# Designing a minibinder for dephospho-CoA kinase

The target is dephospho-CoA kinase from Candidatus Roizmanbacteria.

Target sequence: MHPIFFGIVGQIASGKGEVVKILTEKYGFVSFNLSSILHKILEEKGIINFTRVDLQDLGDKLRKEEGEGVLAKRAIKYFCHSRVGGNLDWIPVFMGMTKKQTKMTKKVVIEGIRNPAEVKFLRTLPNFKLIAVKAKKAVRFRRLRKRGKSWDPKTWKDFLVVDRRDKGIGQKGYGQQVGKCVKMADEKIQNNGNLKKLESNISNLLSSSSL

Starting binder: MTLEEAKKRIMEYFDTLPPAGQLIIFIQLFNLAKQAKAKGGFTDESYKNVLLEAMEYNKELRAQ

Modelled complex:
């Protein structure tokens, strides 16, 4: 049986994490976060307080200089240079635990996708589908208000500014381009607040994808 | 074979793969290692077996 690969993208506060949680907890997917490898590389260079733009630039530079497999190569090099039992604590940074234990991973969900170049690379994986998690602006705003982080927008007007910037509107093709990735998606899942409906939408997606 | 020999073999095998294959073997290796650790131990033997199993799985997948 060939593996299934999903990529997950979505606008700010669309609930991508909730979709990944359902896939891993109920459907036996293993999650993998592409951006977490970049975080590790920056931390090793002693770079703290990096931005989303810094992550994008580093990823692009590494791929141009060392090939598109560079992130996986560096992560495996760390695994192989680690002493047995000593440095495996960093493995959870890249991968989510599935509740169903399988010897071989047949279902993978990839998160931390930030630009079209990453989507192009991931489409070389067998049976890859890009999934956009969508939610209404009003729903996404309410989620940010409920979260209440000091850096989150407090007013609807401020939210629209942040949302426009997160989509990459007015940017010249550098940094975060989530809006472009969402437009590239093969499938869409609505996540407007009802957990049972979200679970149903995911179930329907899996039925149409599992051959 | 020894653990160090298995580590050398997976790195050599990894270098023969196209980028998509490199990502696949990385995902499989780390999932197997995480499962082995969660089962109450990660010895030199289980570490070695995870490396060999990840390589064998990838070879089988690519032969299809």
């Amino acid at each position: 049986m060939h593996p299934i690969f999903f990529g997950i993208v979505g606008q700010i506060a669309s609930g991508k994490g909730e979709v990944v949680k359902i896939l891993t907890e109920k459907y036996g997917f293993v999650s993998f976060n592409l951006s977490s490898i970049l975080h590790k590389i920056l931390e090793e260079k002693g770079i703290i307080n990096f931005t989303r733009v810094d992550l994008q630039d580093l990823g692009d530079k590494l791929r141009k200089e060392e090939g598109e497999g560079v992130l996986a190569k560096r992560a495996i090099k760390y695994f192989c240079h680690s002493r047995v039992g000593g440095n495996l604590d960093w493995i959870p940074v890249f991968m989510g635990m599935t509740k169903k234990q399988t010897k071989m991973t047949k279902k993978v969900v990839i998160e931390g996708i930030r630009n079209p170049a990453e989507v192009k690379f991931l489409r070389t994986l067998p049976n890859f589908k890009l999934i956009a998690v969508k939610a209404k602006k009003a729903v996404r705003f309410r989620r940010l208000r409920k979260r209440g982080k000091s850096w989150d927008p407090k007013t609807w007007k401020d939210f629209l500014v942040v949302d426009r910037r997160d989509k990459g509107i007015g940017q010249k093709g550098y940094g975060q381009q989530v809006g472009k990735c969402v437009k590239m998606a093969d499938e869409k899942i609505q996540n407007n607040g009802n957990l049972k409906k979200l679970e149903s939408n995911i179930s329907n997606l899996l039925s149409s994808s599992s051959l | 074979m020894t653990l160090e020999e298995a580590k050398k073999r997976i790195m050599e095998y990894f270098d023969t793969l196209p980028p998509a294959g490199q990502l696949i073997i990385f995902i499989q290796l780390f999932n197997l290692a995480k499962q082995a650790k969660a089962k109450g131990g990660f010895t030199d033997e289980s570490y070695k077996n995870v490396l060999l199993e990840a390589m064998e799985y990838n070879k089988e997948l690519r032969a299809q």

Every structure and binding outcome here is a computed prediction, and none has been measured in an experiment.

## The binder's central helix and its neighbors

Binder F26, on helix 2, sits among target F32, I37, A72, A75 and I76. Binder L29 touches target I76 and F79, binder K34 touches target I91 and M97, and binder Y47, on helix 3, rests on target F79 and hydrogen-bonds to its backbone. Would F26W, L29M, K34Q and Y47H together help or hurt the modelled interaction?

Prediction: Help. W26 gives up target I76 but reaches L34 and L71, so its larger ring plausibly fills this hydrophobic pocket better. M29 keeps leucine's partners, Q34 moves to target F94, and H47 retains the backbone bond. No single replacement can take the credit. This mutant becomes the parent, the design that subsequent mutants are built on and compared with.

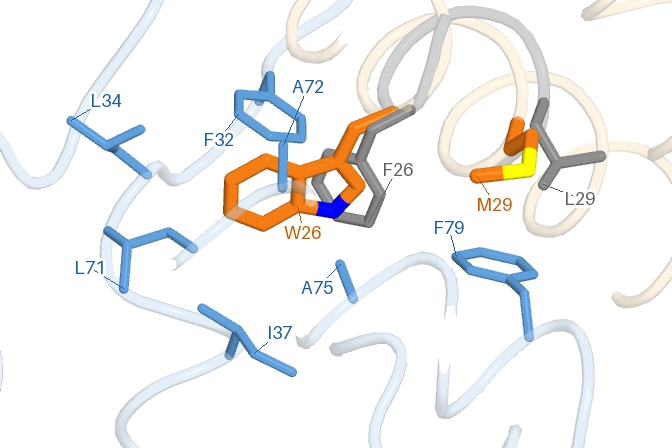
F26W and L29M near target F32, L34, L71 and F79, with old side chains gray, new ones orange and target residues blue. These views use one predicted model apiece and draw its polar contacts as dashes; the text follows the consensus of the predictions, so the two can differ.

On helix 2, binder Q22 grazes target G69, A72 and K73, W26 fills its pocket, F30 lies against target F32, I91 and P92, and Q34 meets target F94. Is a mutant with Q22E, W26F, F30N and Q34K expected to be affinity-enhancing, affinity-reducing or neutral?

Prediction: Strongly affinity-reducing. No reliable pose emerges. Shrinking two aromatic side chains while adding charges may cost too much, but the causes cannot be separated.

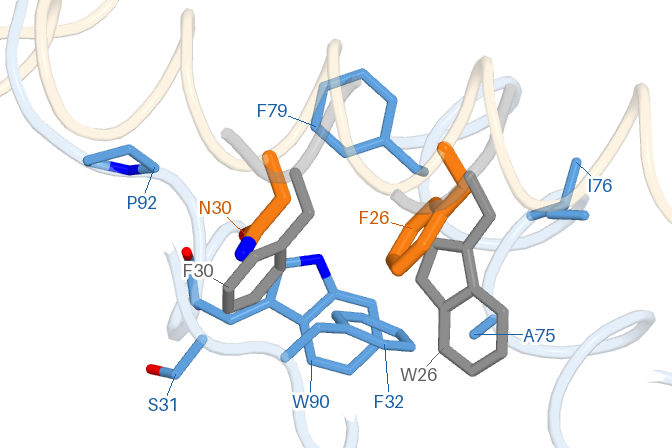
W26F and F30N near target F32, I76, F79 and P92.

Binder W26 occupies the pocket, L32 and A38 only brush target K103 and F94, respectively, and L61, on helix 3, touches target H2 and P3. Would W26R, L32V, A38G and L61E make predicted binding worse or better?

Prediction: Much worse, with no dependable placement. Putting charged arginine in a nonpolar pocket is a likely cause, though glycine could also loosen the helix.

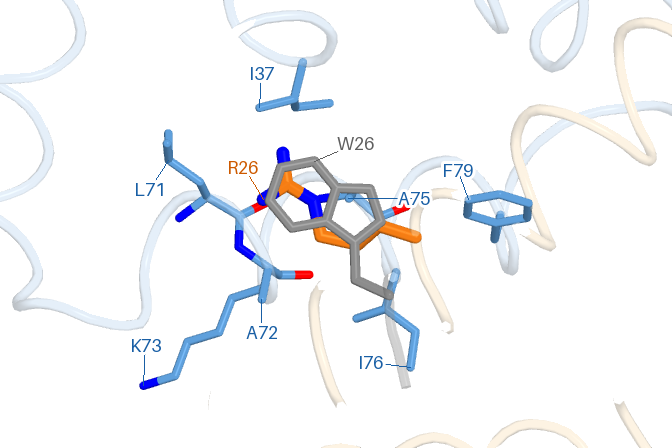
W26R laid onto the parent's pose, near target I37, L71, A75 and I76.

## Helix 1 and nearby positions

Binder F14, on helix 1, covers target A72, K73 and I76. Binder K37, on helix 2, hydrogen-bonds to the backbone of target L88 and I91. Is it correct to expect the F14W, K37H mutant to outperform the parent?

Prediction: No, it underperforms badly, and its pose is uncertain. Tryptophan may crowd the target helix, or histidine may lack lysine's reach to the loop.

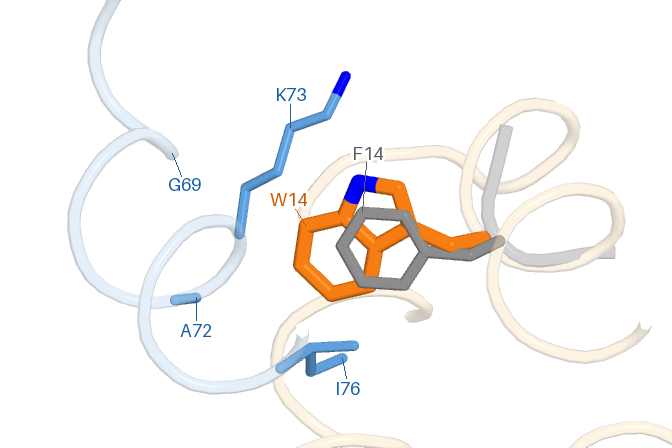
F14W beside target G69, A72, K73 and I76.

Binder E4, early in helix 1, has no lasting contact with the target. Would E4K be preferred over the parent in modelled binding?

Prediction: No, the two are about equal. K4 also stays clear of the target, which probably explains why reversing the charge matters so little. The parent is retained.

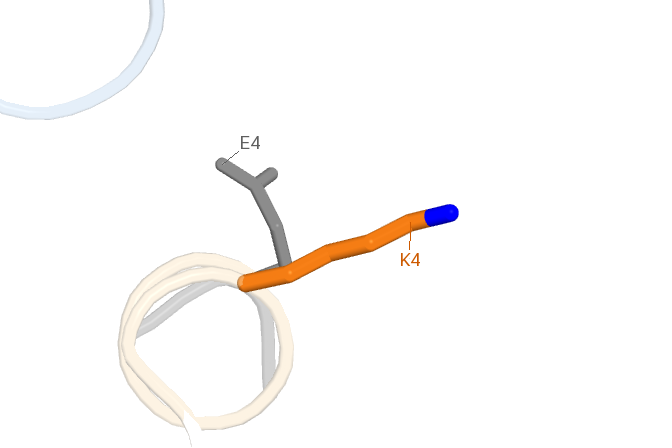
E4K, with no target residue close enough to be drawn.

Binder M11, on helix 1, touches target I76 and C80, while binder F30 lies against target F32, I91 and P92. Would M11I with F30N help or hurt the predicted interaction?

Prediction: Help, and this mutant becomes the parent. I11 keeps only target C80, and N30 only target F32. These reduced contacts do not explain the gain, and neither replacement is isolated. Evidently, though, F30N is tolerable here despite its presence in an earlier poor combination.

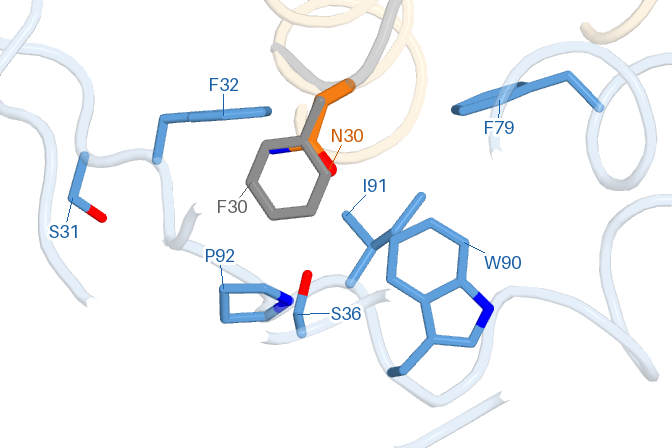
F30N near target F32, F79, I91 and P92.

Binder I11 now rests on target C80. How would I11L be classified for predicted affinity: enhancing, reducing or neutral?

Prediction: Neutral. L11 adds contact with target I76 without a clear benefit, suggesting that either aliphatic shape suits this spot. The parent keeps I11.

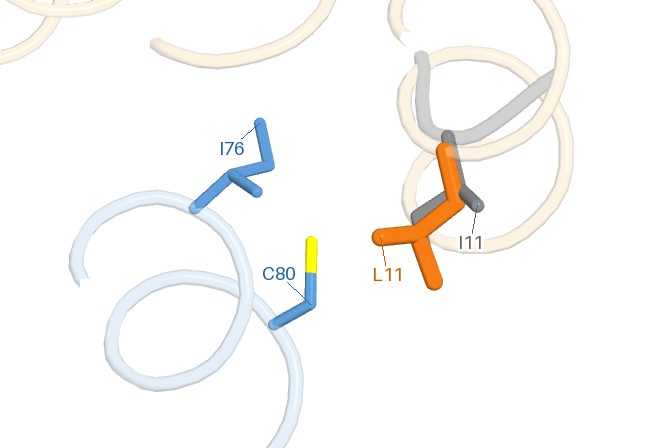
I11L beside target I76 and C80.

## Helix 3 and the ends of helix 2

Binder D44, at the start of helix 3, makes no persistent target contact. Hypothetically, would D44F make modelled binding worse or better?

Prediction: Much worse. F44 finds no steady partner either, and the binder shifts. Binder I10 leaves target I76, and binder Q28 trades its hydrogen bonds to target T105 and the K103 backbone for one to the T105 backbone. Aspartate often stabilizes the start of a helix, so the effect may be indirect.

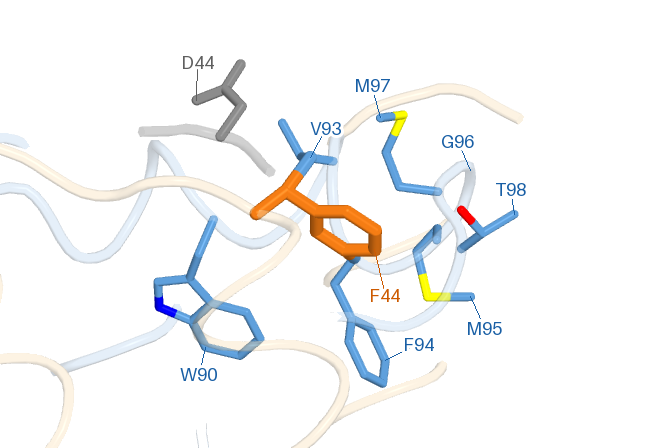
D44F near target W90, F94 and M97, with the old binder laid onto the new pose.

Binder F14 covers target A72, K73 and I76, and binder A20, early in helix 2, touches target T124. Binder L32 has no stable partner, while K37 bonds to the target's L88 and I91 backbone and leans on V93. Is it correct to predict that F14R, A20D, L32A and K37A together outperform the parent?

Prediction: No, they fall far behind and yield no trustworthy pose. The mutant puts charges at two packing positions and removes lysine's hydrogen bonding, any of which could be responsible.

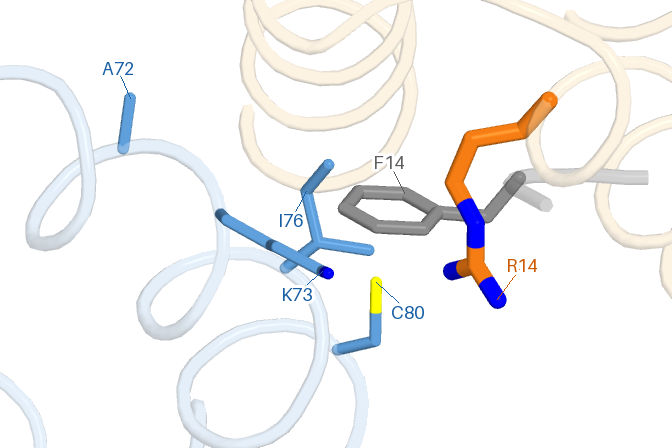
F14R near target A72, K73, I76 and C80.

Binder K37 holds the target loop at L88, I91 and V93, while binder D44 has no steady partner. Would the predictions prefer K37L with D44W over the parent?

Prediction: No, the parent is expected to bind better. L37 touches target L88 but cannot form lysine's side-chain hydrogen bonds, a plausible cost. W44 reaches target V84, and binder F42 gains contact with target F79 and a backbone bond to G85, yet these do not compensate.

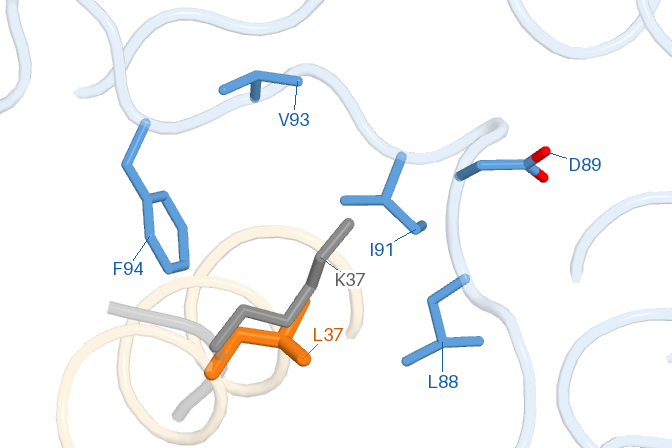
K37L beside target L88, D89, I91 and V93.

Binder A20 sits against target T124. Would A20T alone help or hurt the computed interaction?

Prediction: Hurt, by a large margin. T20 touches target L125 as well as T124, but binder Q28 loses its hydrogen bonds to target K103 and T105. The branched side chain may keep helix 2 from seating properly.

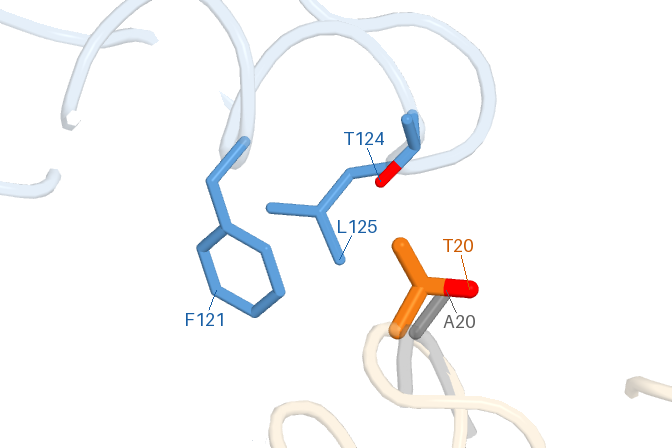
A20T beside target F121, T124 and L125.

Binder A20 meets target T124, and binder F42, in the loop before helix 3, contacts target V84 and L88. Is A20M with F42I expected to be affinity-enhancing, affinity-reducing or neutral?

Prediction: Sharply affinity-reducing, and the complex cannot be modelled with confidence. Crowding at position 20 would agree with the threonine result, although losing the F42 ring may contribute.

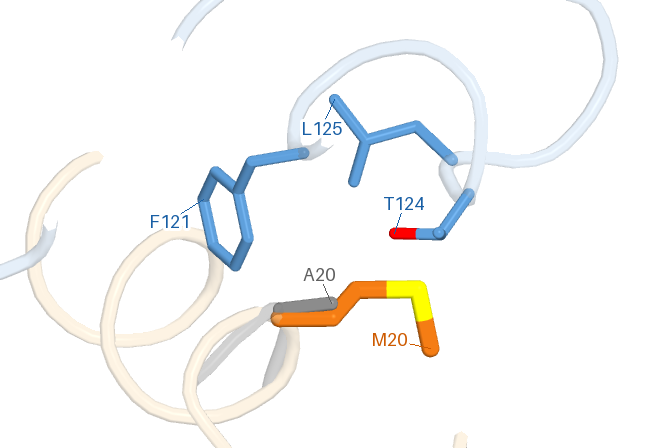
A20M near target F121, T124 and L125.

Binder E60, late in helix 3, only skims target M104. Would E60D make predicted binding worse or better?

Prediction: Worse. D60 has no steady contact, while binder H47, V50 and L51 gain packing against target F79. The contacts offer little explanation, though aspartate's lower preference for helices may matter.

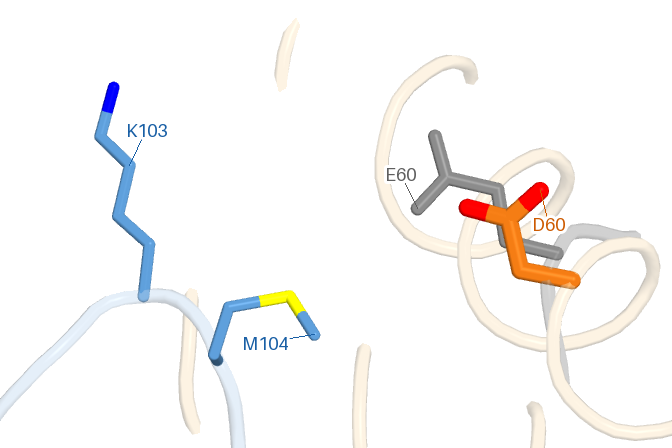
E60D near target K103 and M104.

Binder K37 engages target L88, I91 and V93, and binder L61 rests on target P3. Is it correct to expect K37P with L61I to outperform the parent?

Prediction: No, the mutant does far worse and has no convincing pose. Proline both removes lysine's hydrogen bonds and tends to break helices, making it the likelier cause.

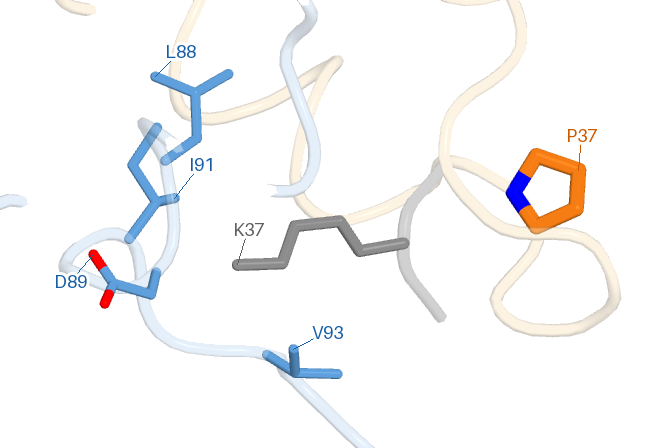
K37P laid onto the parent's pose, near target L88, I91 and V93.

## The target-facing side of helix 2

Binder Q28 hydrogen-bonds to target T105 and to the backbone of target K103. Would Q28E be preferred over the parent in modelled binding?

Prediction: No, neither has a clear edge. Glutamate still bonds to T105 but loses the K103 link, probably because it lacks glutamine's amide donor. That link appears dispensable, and the parent stays unchanged.

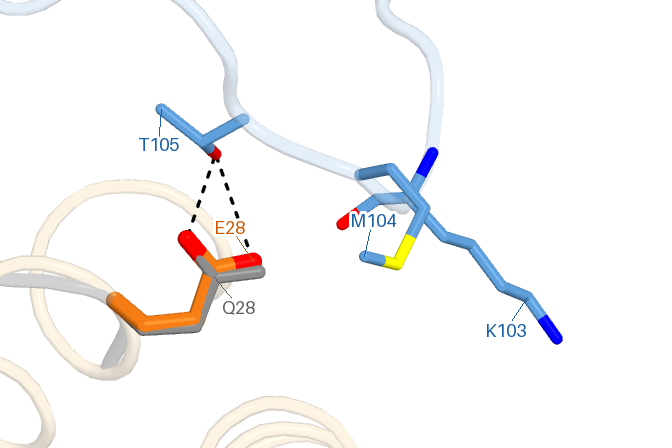
Q28E beside target K103, M104 and T105.

Binder A20 lies against target T124. Would A20F help or hurt the predicted interaction?

Prediction: Hurt, severely. F20 still touches T124 but gains no partner for its ring. Taken with the other replacements here, this suggests there is room only for a very small side chain.

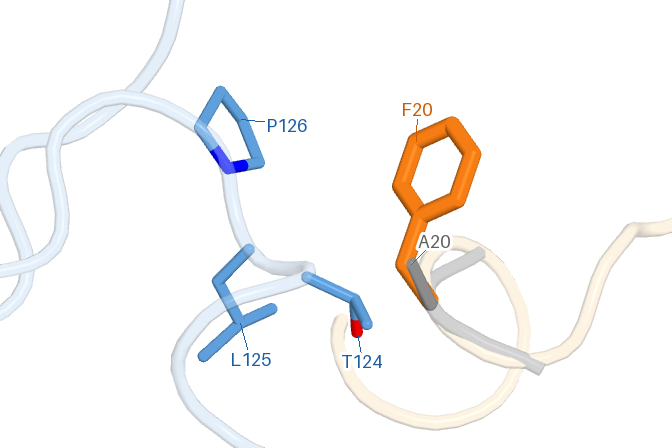
A20F beside target T124, L125 and P126.

Binder N31 touches target V30 and hydrogen-bonds to target T105. Is N31H expected to be affinity-enhancing, affinity-reducing or neutral?

Prediction: Affinity-enhancing, and the mutant becomes the parent. H31 lies against target V30 and T105 and bonds to the T102 backbone, while binder Q28 gains a bond to the T105 backbone. A ring that can both pack and hydrogen-bond seems to suit this junction of strand and loop.

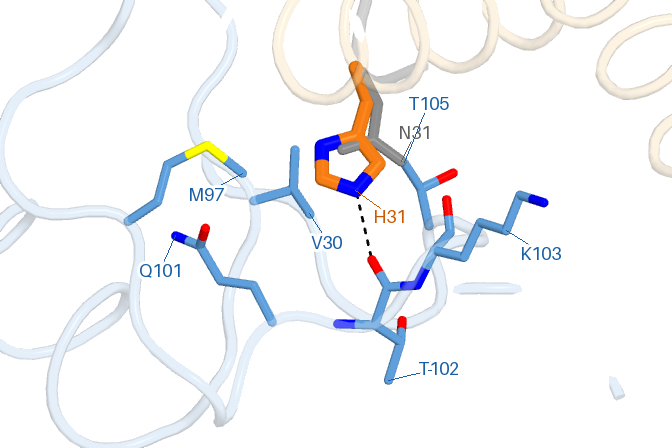
N31H among target V30, T102, K103 and T105.

Binder I10 touches target I76, W26 fills the hydrophobic pocket, K37 holds the target's L88 to V93 loop, and F42 rests on target L88. Would I10Y, W26N, K37W and F42L make modelled binding worse or better?

Prediction: Much worse, and the pose moves. N26 leaves the pocket for target F79 and the I76 backbone, and W37 has no steady partner. Y10 and L42 meet target L88 and W90, respectively, while helix 1 loses packing on target A72 and C80. Emptying the pocket and releasing the loop probably contribute, but neither is isolated.

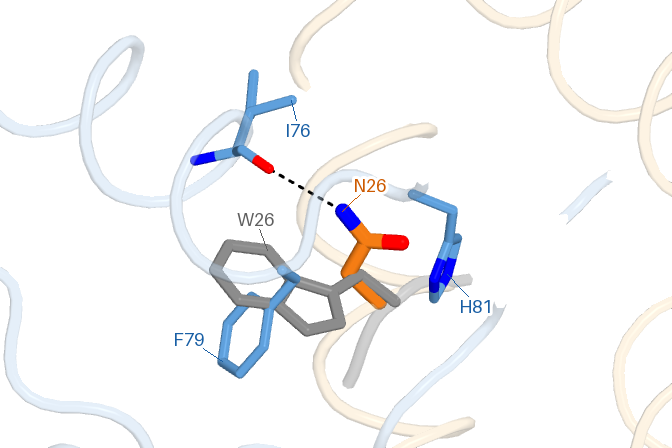
W26N near target I76, F79 and H81, with the old binder laid onto the new pose.

## What the target wants from a binder

The best design is the N31H mutant, which also carries M11I, F26W, L29M, F30N, K34Q and Y47H. It is predicted to bind far better than the starting binder, with a confidently modelled interface.

Final binder: MTLEEAKKRIIEYFDTLPPAGQLIIWIQMNHLAQQAKAKGGFTDESHKNVLLEAMEYNKELRAQ

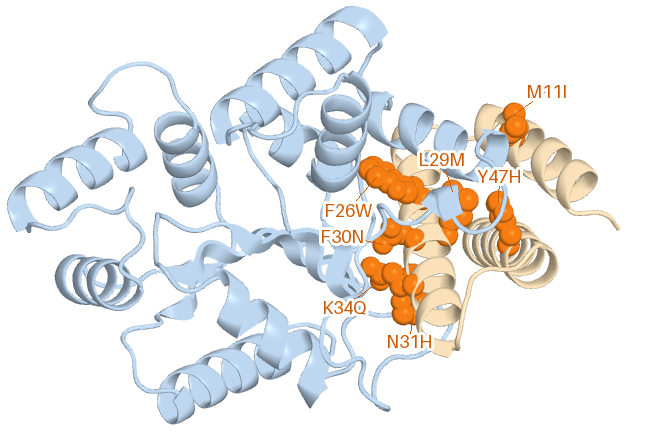
The final complex, with the target pale blue, the binder pale orange and side chains that differ from the start as orange spheres.

The predictions favor a hydrophobic core on helix 2. Binder W26 fills the pocket of target F32, L34, I37, L71, A72 and A75, while binder L23, I24 and I27 cover a patch including target F5, F32 and L125. Binder I10, F14 and M29 rest on target I76, and position 11 accepts isoleucine or leucine against target C80. Position 20, facing target T124, favors alanine over every larger residue tried.

At the target's loops, the predictions favor hydrogen bonding: binder H31 to the T102 backbone, glutamine or glutamate at binder position 28 to T105, and binder K37 to the L88 and I91 backbone. Every mutant that replaces K37, or puts a charged or small polar residue at 26, scores as a weaker predicted binder, although each has other replacements too. The predictions also disfavor aromatic residues at 44 and aspartate at 60, so even positions with little target contact deserve care.